# Antibody substitutions against a DUF4156 domain-containing protein

The target is a DUF4156 domain-containing protein from a Burkholderiaceae bacterium.

Target sequence: MKKPTKLLLGLMCATPLVASAVTHYTVAHTRIHGQDVIIFPVSGKMKAVPSSDKEALVRGLTRCANSAGLSGRAVIAWPNHNGTVGAYGPKKVIPHFETINMNWVTQRVNKKLACD

Starting antibody Fv, numbered sequentially along each chain: VH: DVQLQESGPSLVKPSQTLSLTCSVTGDSDTNDDWSWIRKFPGNRLEYMGYVIMNIFKVYNPSLKSRISITRDTSKNQYYLDLNSVTTEDTATYYCANDDADYWGQGTLVTVSA VL: DIVLTQSPATLSVTPGNSVSLSCRASQSIEDYLHWYQQKSHESPRLLIKYASKLASGIPSRFSGSGSGTDFTLSINSVETEDFGMYFCQQEYSQPFTFGGGTKLEIK

Predicted structure:
Amino acid sequence: MKKPTKLLLGLMCATPLVASAVTHYTVAHTRIHGQDVIIFPVSGKMKAVPSSDKEALVRGLTRCANSAGLSGRAVIAWPNHNGTVGAYGPKKVIPHFETINMNWVTQRVNKKLACD
Amino acid sequence: DVQLQESGPSLVKPSQTLSLTCSVTGDSDTNDDWSWIRKFPGNRLEYMGYVIMNIFKVYNPSLKSRISITRDTSKNQYYLDLNSVTTEDTATYYCANDDADYWGQGTLVTVSA
Amino acid sequence: DIVLTQSPATLSVTPGNSVSLSCRASQSIEDYLHWYQQKSHESPRLLIKYASKLASGIPSRFSGSGSGTDFTLSINSVETEDFGMYFCQQEYSQPFTFGGGTKLEIK
């Protein structure tokens, strides 16, 4: 039996509100070196983004993932032109990304995350 | 298998906002990049900006606060808004996805009084 | 911003001859340099990625070389379909920038 949400029946007149567009991301939710991570595969263009902007992005993605019930911290991962993986996220996990290719990431994609 | 097509006005008056739509057909992914590039008379190309993951927006500093790139994944569209245009903004505008292998046909926009 | 300087601005060639086009960066961009062809009334077409990697579907008469600041696009035995504009573009740092282009025209 499905439980109604806390707002379901008491707010029937509010449910027709125009909903904002919901953006879906494909992610790999896994554990690396004892750390839960949500890995967001992204474009190689990310390499050129300043570190401060990468930090802000990862913080926002972490908040979105945690709000959706996925534990851990976000990592953005991108293909370098030489087949290695660039990554930005918790320092504890970054060395792992120096040892893999993007196939490792794509094979572990297992969630679709909705963010506002 | 992805196709892009630009649409919008071909003539805009100075000081107005230039608004263009890029319509995407075929399979697309929110994790993809979406770019706007323009070609001026005289064959000079400018990379205007792009959106990564529908969240992170990177704009050419030459366009500063005049540019906005947004995406609506529910409509398979993304948009360019360029405020306060002048005749120097006359160009052919292209949208492209993050593969760089998929380009729209381009749309000529003339800014003239 | 990283400035890309292309030379020559115009190159006239008889079909069947070979040519080289130059792109020089104002600072090292490693091998983050792409080459595009643009013919009249067409969208840009990717020829070379990362200085030397031939793009899918591009004839092998095209090749690229260089790293750091000096880059070359070579076309062996130019064909009539090769006439048009050629642009280099850097993807090393933002904002991404293009060179001023080289026009390849029939002699």

Every structure and binding effect described here was predicted by computation, not measured.

## Heavy-chain Thr30 to Ile

Thr30, in CDR-H1, rested against target Thr23 and hydrogen-bonded to the backbone of His24. With Ile in its place, predicted affinity was essentially unchanged, so the starting design remained the parent sequence. Ile, which has no hydroxyl to offer, made no lasting contact, and the antibody settled in a different position.

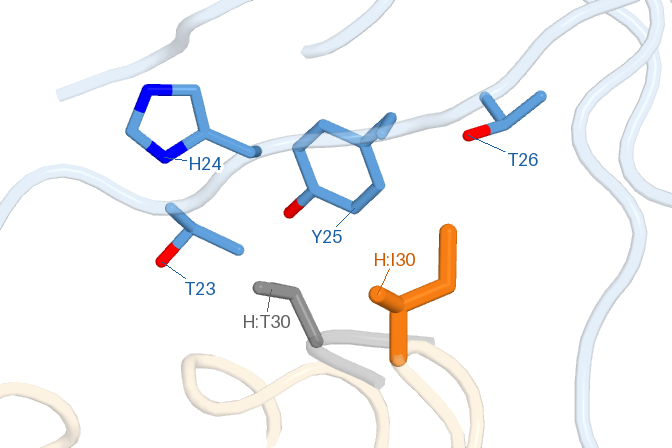
Heavy-chain Thr30 to Ile near target Thr23, His24 and Tyr25, with the old side chain gray, the new one orange and target residues blue. In every panel, a dashed line is a polar contact in that particular model; a bond that most other predictions lack is treated as absent in the text.

## Heavy-chain Ile55 to Phe and Val58 to Trp

In CDR-H2, Ile55 only grazed target Tyr25 and Leu57, as Val58 did target Val49. The modelled interface held level, and the parent sequence stayed. Phe55 lay against Tyr25 and Leu57, but Trp58 found no steady partner. The antibody moved and lost contacts with target Pro41 and Lys45, which may have offset the added packing.

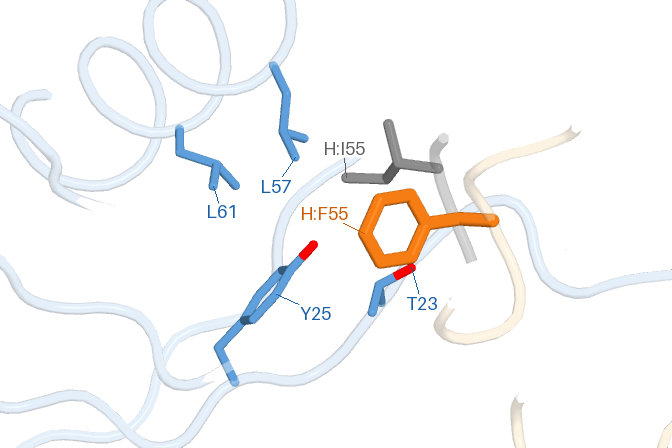
Heavy-chain Ile55 to Phe near target Tyr25 and Leu57.

## Heavy-chain Asn31 to Leu

Asn31 hydrogen-bonded to the backbone of target Pro41. Predicted affinity hardly moved, and Leu was not kept. It made no consistent contact, and the salt bridge from heavy-chain Asp33 to target Lys45 disappeared, while heavy-chain Phe56 reached target Met46. The contacts do not show why the losses cost so little.

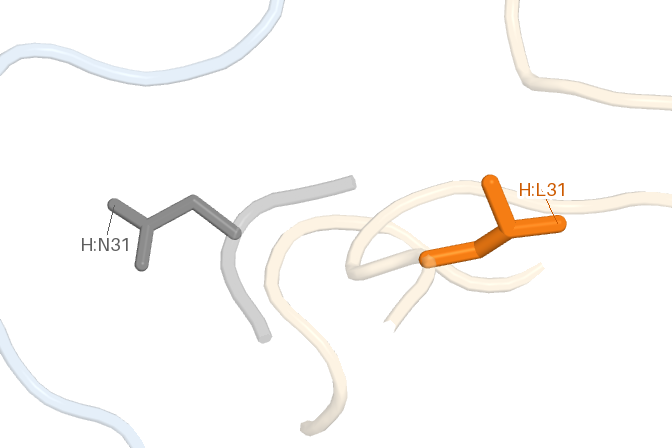
Heavy-chain Asn31 to Leu, with the old binder overlaid on the new pose and no target residue near enough to draw.

## Light-chain Tyr92 to Arg

Tyr92, in CDR-L3, just brushed target Ala48. This mutant left the modelled interface about where it was and was set aside. Arg did not engage the target, and the antibody repositioned, trading some contacts for others.

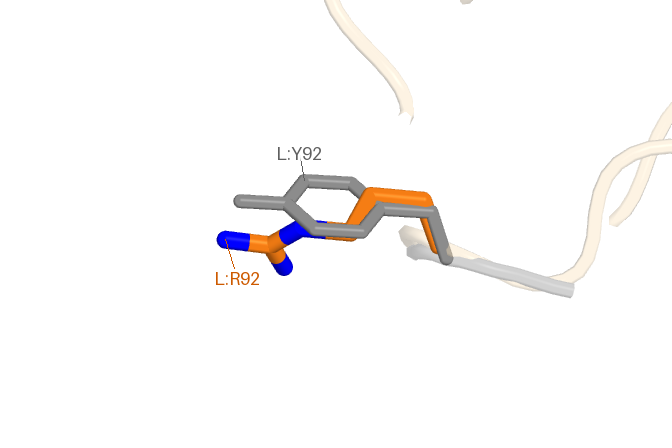
Light-chain Tyr92 to Arg, with the old binder overlaid on the new pose and no target residue within drawing range.

## Light-chain Tyr92 to Phe

This substitution removed only the hydroxyl from the same ring beside target Ala48. Predicted affinity stayed flat, and Tyr was retained. Phe made the same glancing contact, though the antibody moved and shed some heavy-chain interactions. Since Tyr, Arg and Phe fared alike, position 92 probably contributed little.

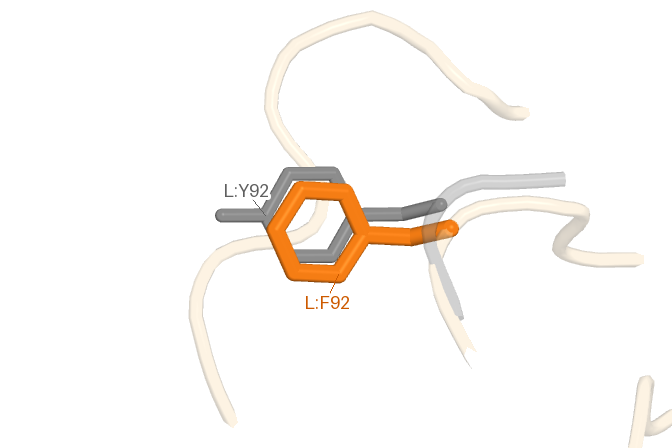
Light-chain Tyr92 to Phe, with no target residue close enough to appear.

## Heavy-chain Met53 to Leu and light-chain Asp31 to Tyr

Met53 lay among target Tyr25, Phe40, Val42 and Leu61, its backbone hydrogen-bonded to Tyr25. Light-chain Asp31 touched and hydrogen-bonded to target His81. The modelled interface improved, and this mutant became the parent sequence.

Leu53 kept the backbone bond and nestled against Tyr25, Val42 and Leu57, while Tyr31 leaned on His81 without a hydrogen bond. A compact, branched side chain may suit the hydrophobic patch, and an aromatic ring may suit histidine, but neither substitution was tested alone.

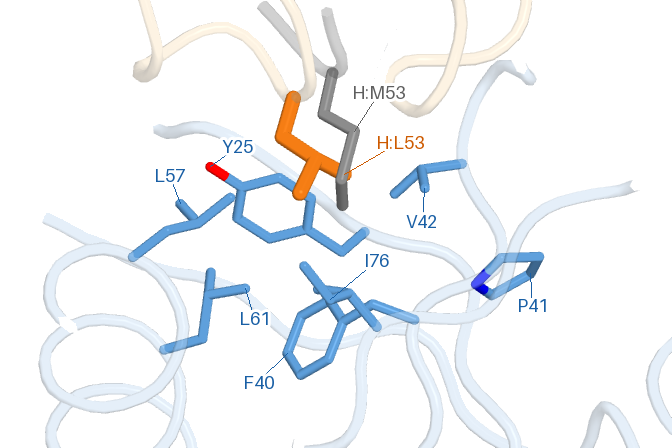
Heavy-chain Met53 to Leu among target Tyr25, Phe40, Val42, Leu57 and Leu61.

## Light-chain Glu91 to Gln

Glu91, in CDR-L3, lay against target Lys45 without forming a salt bridge. Predicted affinity rose with Gln, which was carried forward. Gln made the same contact, so the contacts offer no clear explanation. With heavy-chain Asp33 also at Lys45, a neutral amide may have eased the crowding of negative charge.

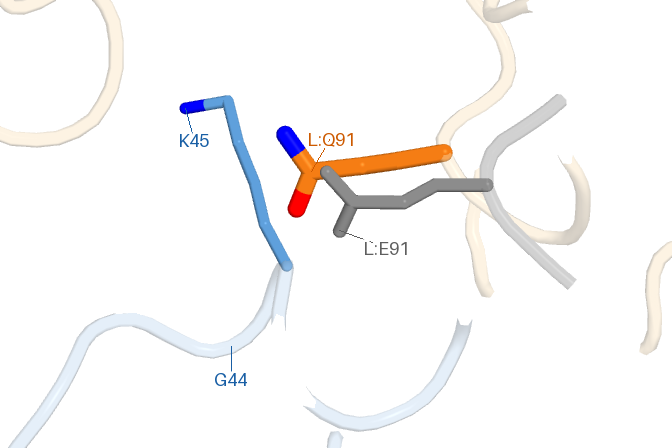
Light-chain Glu91 to Gln beside target Gly44 and Lys45.

## Heavy-chain Asp99 to Pro

In the parent sequence, Asp99 of CDR-H3 hydrogen-bonded to target Ser43 and formed a salt bridge with Lys45. The modelled interface deteriorated, so Asp stayed. Pro lost hold of the target, and the antibody's placement changed. The missing carboxylate is a likely cause, although proline's rigid backbone could also have disturbed this short loop.

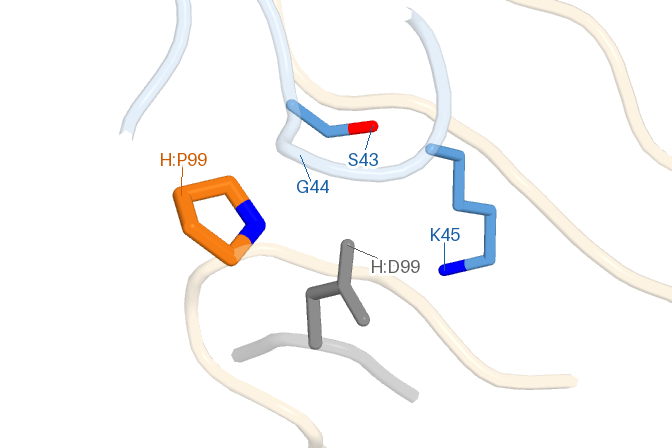
Heavy-chain Asp99 to Pro near target Ser43, Gly44 and Lys45.

## Heavy-chain Leu53 to Trp

Leu53 sat against target Tyr25 and Val42, with its backbone bond to Tyr25. Predicted affinity fell sharply, and the mutant was dropped. Trp touched Tyr25, Phe40 and Val42, but the backbone bond was gone, as were heavy-chain Asn31's contacts with target Tyr25, Thr26 and Pro41. The large ring system probably kept the neighboring loops from seating properly.

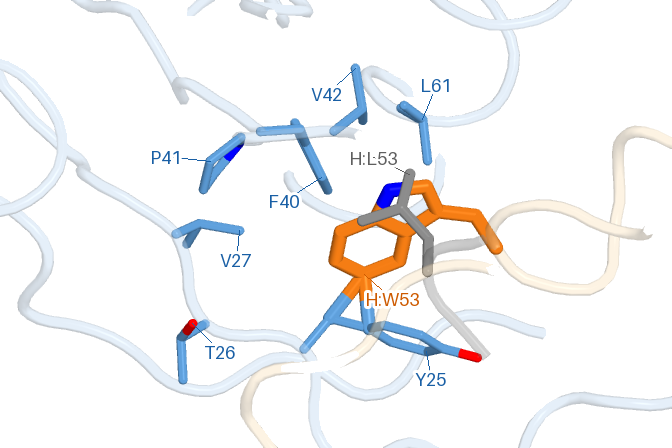
Heavy-chain Leu53 to Trp among target Tyr25, Phe40, Pro41 and Val42.

## Heavy-chain Tyr50 to Met

Tyr50, in CDR-H2, lay alongside target Lys45. With Met there, the modelled interface deteriorated and the parent sequence stood. Met still reached Lys45, but heavy-chain Ile52 no longer did. A flat aromatic ring may support lysine's long side chain better than flexible methionine can.

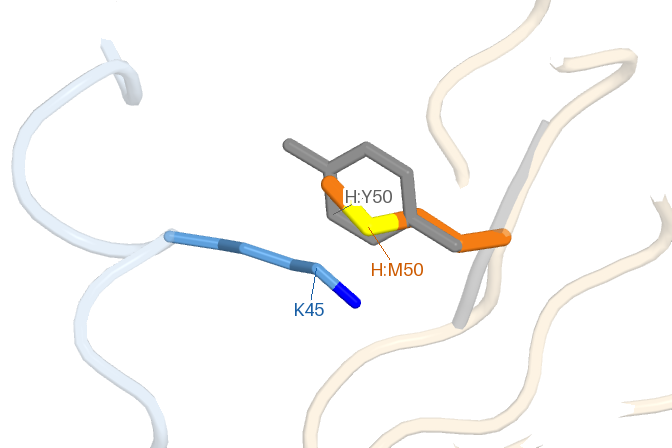
Heavy-chain Tyr50 to Met next to target Lys45.

## Heavy-chain Thr30 to Asp

Thr30 still touched target Thr23 and bonded to the His24 backbone. Predicted affinity rose, and Asp joined the parent sequence. It preserved those interactions and added contact with Tyr25 and a backbone-to-backbone hydrogen bond with His24. Heavy-chain framework residue Thr73 also bonded to the backbone of target Val22. A short polar side chain seems to have helped the loop align with the target's strand, which Ile had not done.

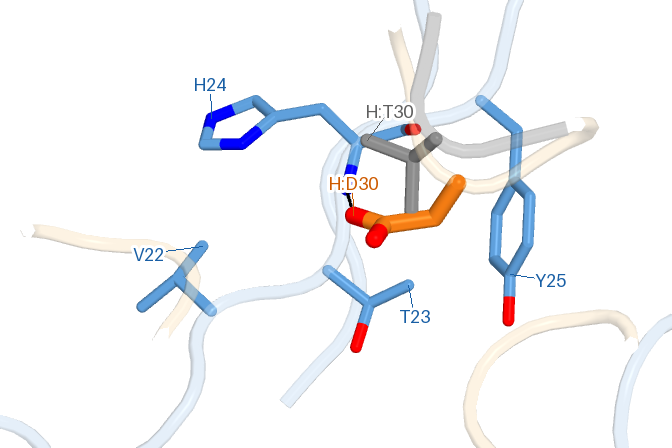
Heavy-chain Thr30 to Asp along target Val22, Thr23, His24 and Tyr25.

## Heavy-chain Asn54 to Leu and light-chain Lys53 to Tyr

Asn54 hydrogen-bonded to target Thr23, while light-chain Lys53 was barely within reach of target His81. Together the substitutions lowered predicted affinity, and neither was kept. Leu54 rested on Thr23, and Tyr53 only skimmed His81 and Asn82. The backbone pairing of heavy-chain Asp30 with target His24 was lost, along with heavy-chain Thr73's bond to Val22. Leu may have crowded the strand, though the light-chain change could share the blame.

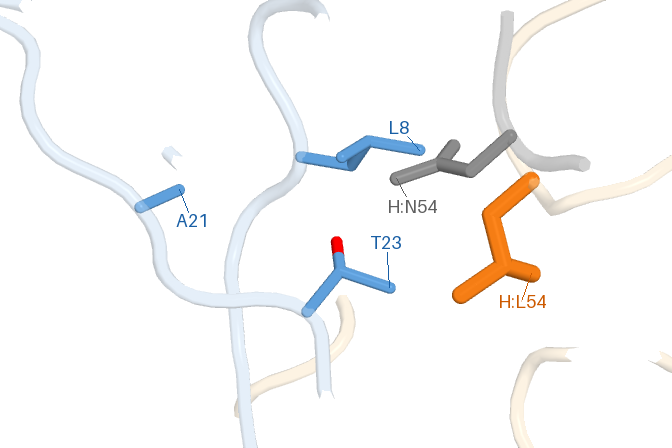
Heavy-chain Asn54 to Leu near target Ala21 and Thr23.

## Heavy-chain Asn31 to His and Leu53 to Tyr

Asn31 touched target Tyr25 and bonded to the backbones of Thr26 and Pro41. Leu53 contacted target Tyr25, Val42 and Leu57 and kept its backbone bond to Tyr25. The modelled interface deteriorated severely, leaving the parent sequence in place.

His31 merely grazed His24 and Tyr25. Tyr53 bonded to Thr23 and the Pro41 backbone instead of Tyr25, and heavy-chain Asp30 lost its backbone pairing with His24. The earlier Trp result suggests that bulk at position 53 was to blame, but His31 may have contributed.

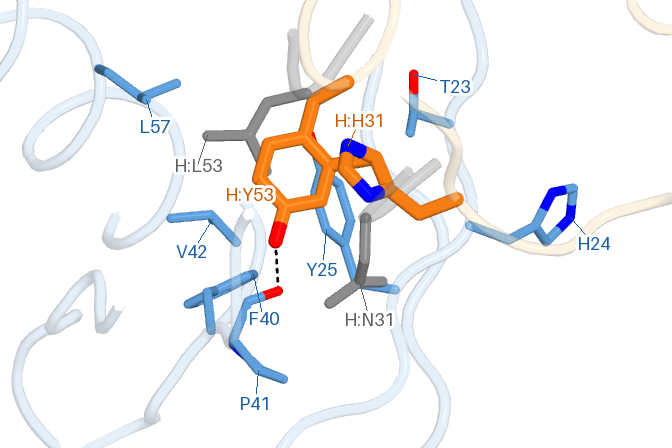
Heavy-chain Leu53 to Tyr and Asn31 to His around target Thr23, His24, Tyr25, Pro41 and Val42.

## Heavy-chain Asp30 to Leu

Asp30 lay against target Thr23 and Tyr25 and hydrogen-bonded to the His24 backbone. Predicted affinity fell, and Asp was retained. Leu made only a faint contact with Thr26. Like Ile before it, it lost the bonding to His24, presumably a greater sacrifice now that the parent sequence gripped the strand more closely.

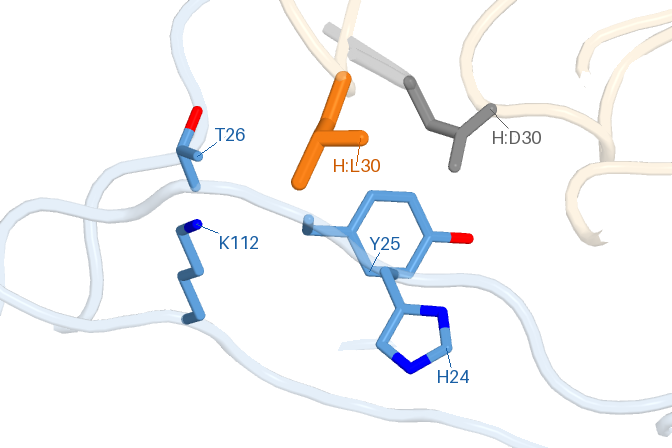
Heavy-chain Asp30 to Leu near target His24, Tyr25 and Thr26, with the old binder overlaid on the new pose.

## Heavy-chain Asp33 to Ser and light-chain Phe96 to Leu

Asp33 hydrogen-bonded to target Ser43 and formed a salt bridge with Lys45, while Phe96 touched Lys45 and Ala48. The modelled interface deteriorated, and both original residues stayed. Ser33 offered Lys45 a hydrogen bond but no charge, and Leu96 reached Lys45 but not Ala48. Either loss could have mattered, although earlier mutants had lost this salt bridge at little predicted cost.

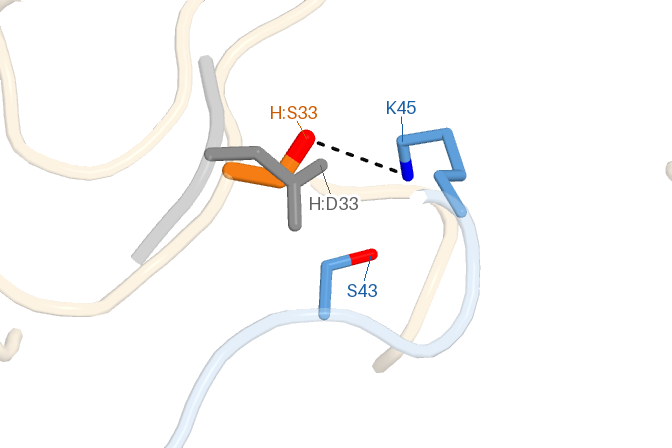
Heavy-chain Asp33 to Ser near target Ser43 and Lys45.

## Heavy-chain Asn54 to Gly and Phe56 to Tyr

Asn54 bonded to target Thr23, and Phe56 lay across target Val49, Asp53 and Leu57. Predicted affinity rose, making this mutant the new parent sequence.

Tyr56 kept the ring's contacts and added a hydrogen bond to Asp53, whereas Gly54 scarcely met Thr23. Heavy-chain Leu53 also reached target Leu61, and heavy-chain Tyr47 bonded to Lys45. The hydroxyl plausibly suited the acidic neighbor, and glycine may have relaxed the loop, but their effects cannot be separated.

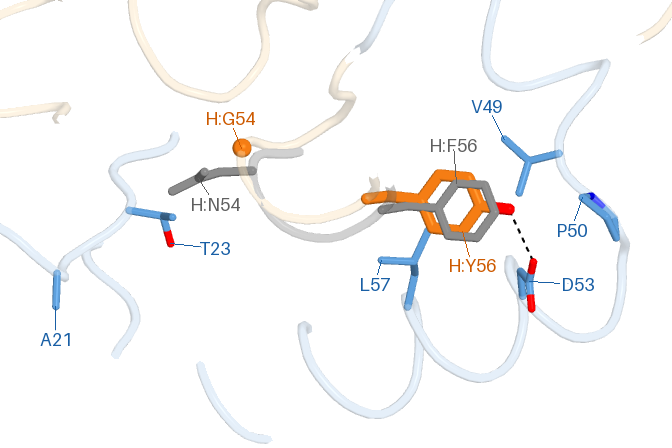
Heavy-chain Phe56 to Tyr and Asn54 to Gly near target Thr23, Val49, Asp53 and Leu57.

## Heavy-chain Asp30 to Val and light-chain Tyr31 to Ser

Asp30 held the target strand from Thr23 to Tyr25, and light-chain Tyr31 leaned on target His81. The pair lowered predicted affinity and was discarded. Val30 touched His24 and Tyr25 without hydrogen bonding, and the smaller Ser31 still met His81. The result fits a preference for a polar residue at position 30, though removing the light-chain ring may also have hurt.

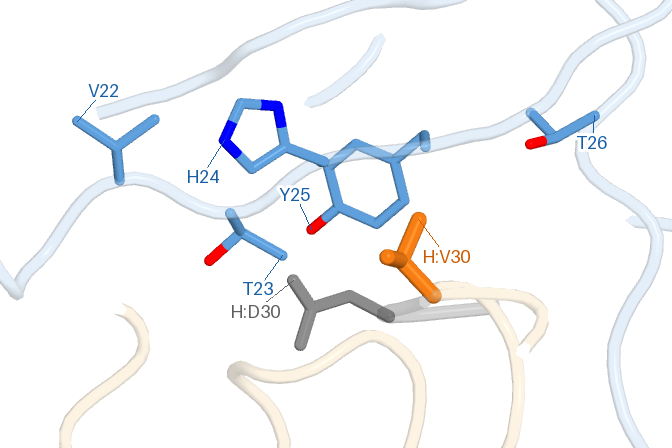
Heavy-chain Asp30 to Val along target Thr23, His24 and Tyr25.

## Heavy-chain Ile55 to Val and light-chain Gln94 to Leu

Ile55 rested against target Leu57, and Gln94 touched target Ala48 and bonded to its backbone. The modelled interface showed no clear change, so the parent sequence was kept. Val55 made only light contacts, and Leu94 stayed against Ala48 without the hydrogen bond. Both positions appeared tolerant, at least in combination.

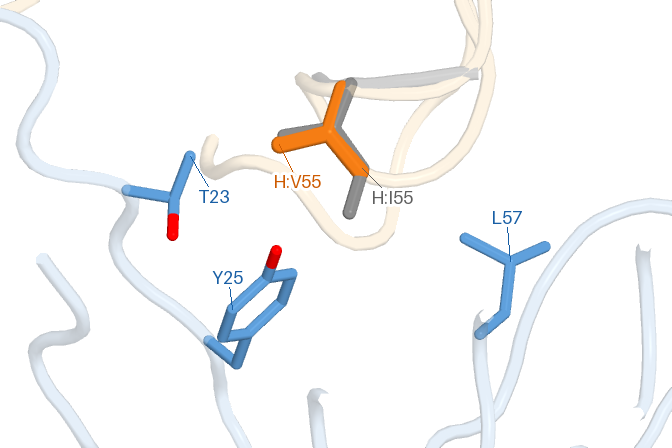
Heavy-chain Ile55 to Val near target Thr23, Tyr25 and Leu57.

## The final design

The best design carried heavy-chain Thr30 to Asp, Met53 to Leu, Asn54 to Gly and Phe56 to Tyr, plus light-chain Asp31 to Tyr and Glu91 to Gln. Its predicted affinity was far above that of the starting design, and its interface was modelled with confidence.

Final sequence: VH: DVQLQESGPSLVKPSQTLSLTCSVTGDSDDNDDWSWIRKFPGNRLEYMGYVILGIYKVYNPSLKSRISITRDTSKNQYYLDLNSVTTEDTATYYCANDDADYWGQGTLVTVSA VL: DIVLTQSPATLSVTPGNSVSLSCRASQSIEYYLHWYQQKSHESPRLLIKYASKLASGIPSRFSGSGSGTDFTLSINSVETEDFGMYFCQQQYSQPFTFGGGTKLEIK

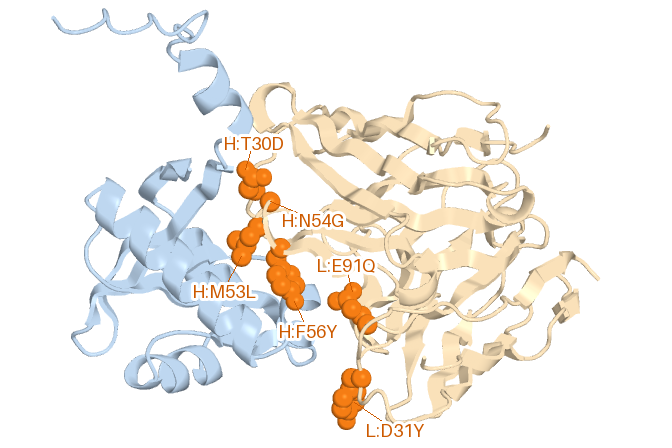
The final complex, with the target pale blue, the binder pale orange and side chains that differ from the start as orange spheres.

## What this target wants from a binder

Along the target strand from Thr23 to Thr26, the predictions favor short polar residues that hydrogen-bond to the backbone. Heavy-chain Asp30 is the clearest case, with Asn31 beside it. Hydrophobic replacements at position 30 brought no predicted gain.

At the hydrophobic patch of target Tyr25, Val42, Leu57 and Leu61, they favor a medium aliphatic side chain such as Leu at heavy-chain position 53, with its backbone bond to Tyr25 intact. Large aromatics there are the main thing to avoid, since both mutants carrying one fared far worse. Nearby, Gly54 and Tyr56 were favored as a pair, with the tyrosine bonding to target Asp53.

Around target Ser43 and Lys45, the predictions favor keeping heavy-chain Asp99 and Tyr50, and probably heavy-chain Asp33 and light-chain Phe96. Extra negative charge need not help, as neutral Gln outperformed Glu at light-chain position 91. Target His81 was met by light-chain Tyr31, Tyr32 and Tyr50, though the value of those rings was never isolated. Heavy-chain positions 55 and 58 and light-chain positions 92 and 94 accepted substitutions with little predicted effect.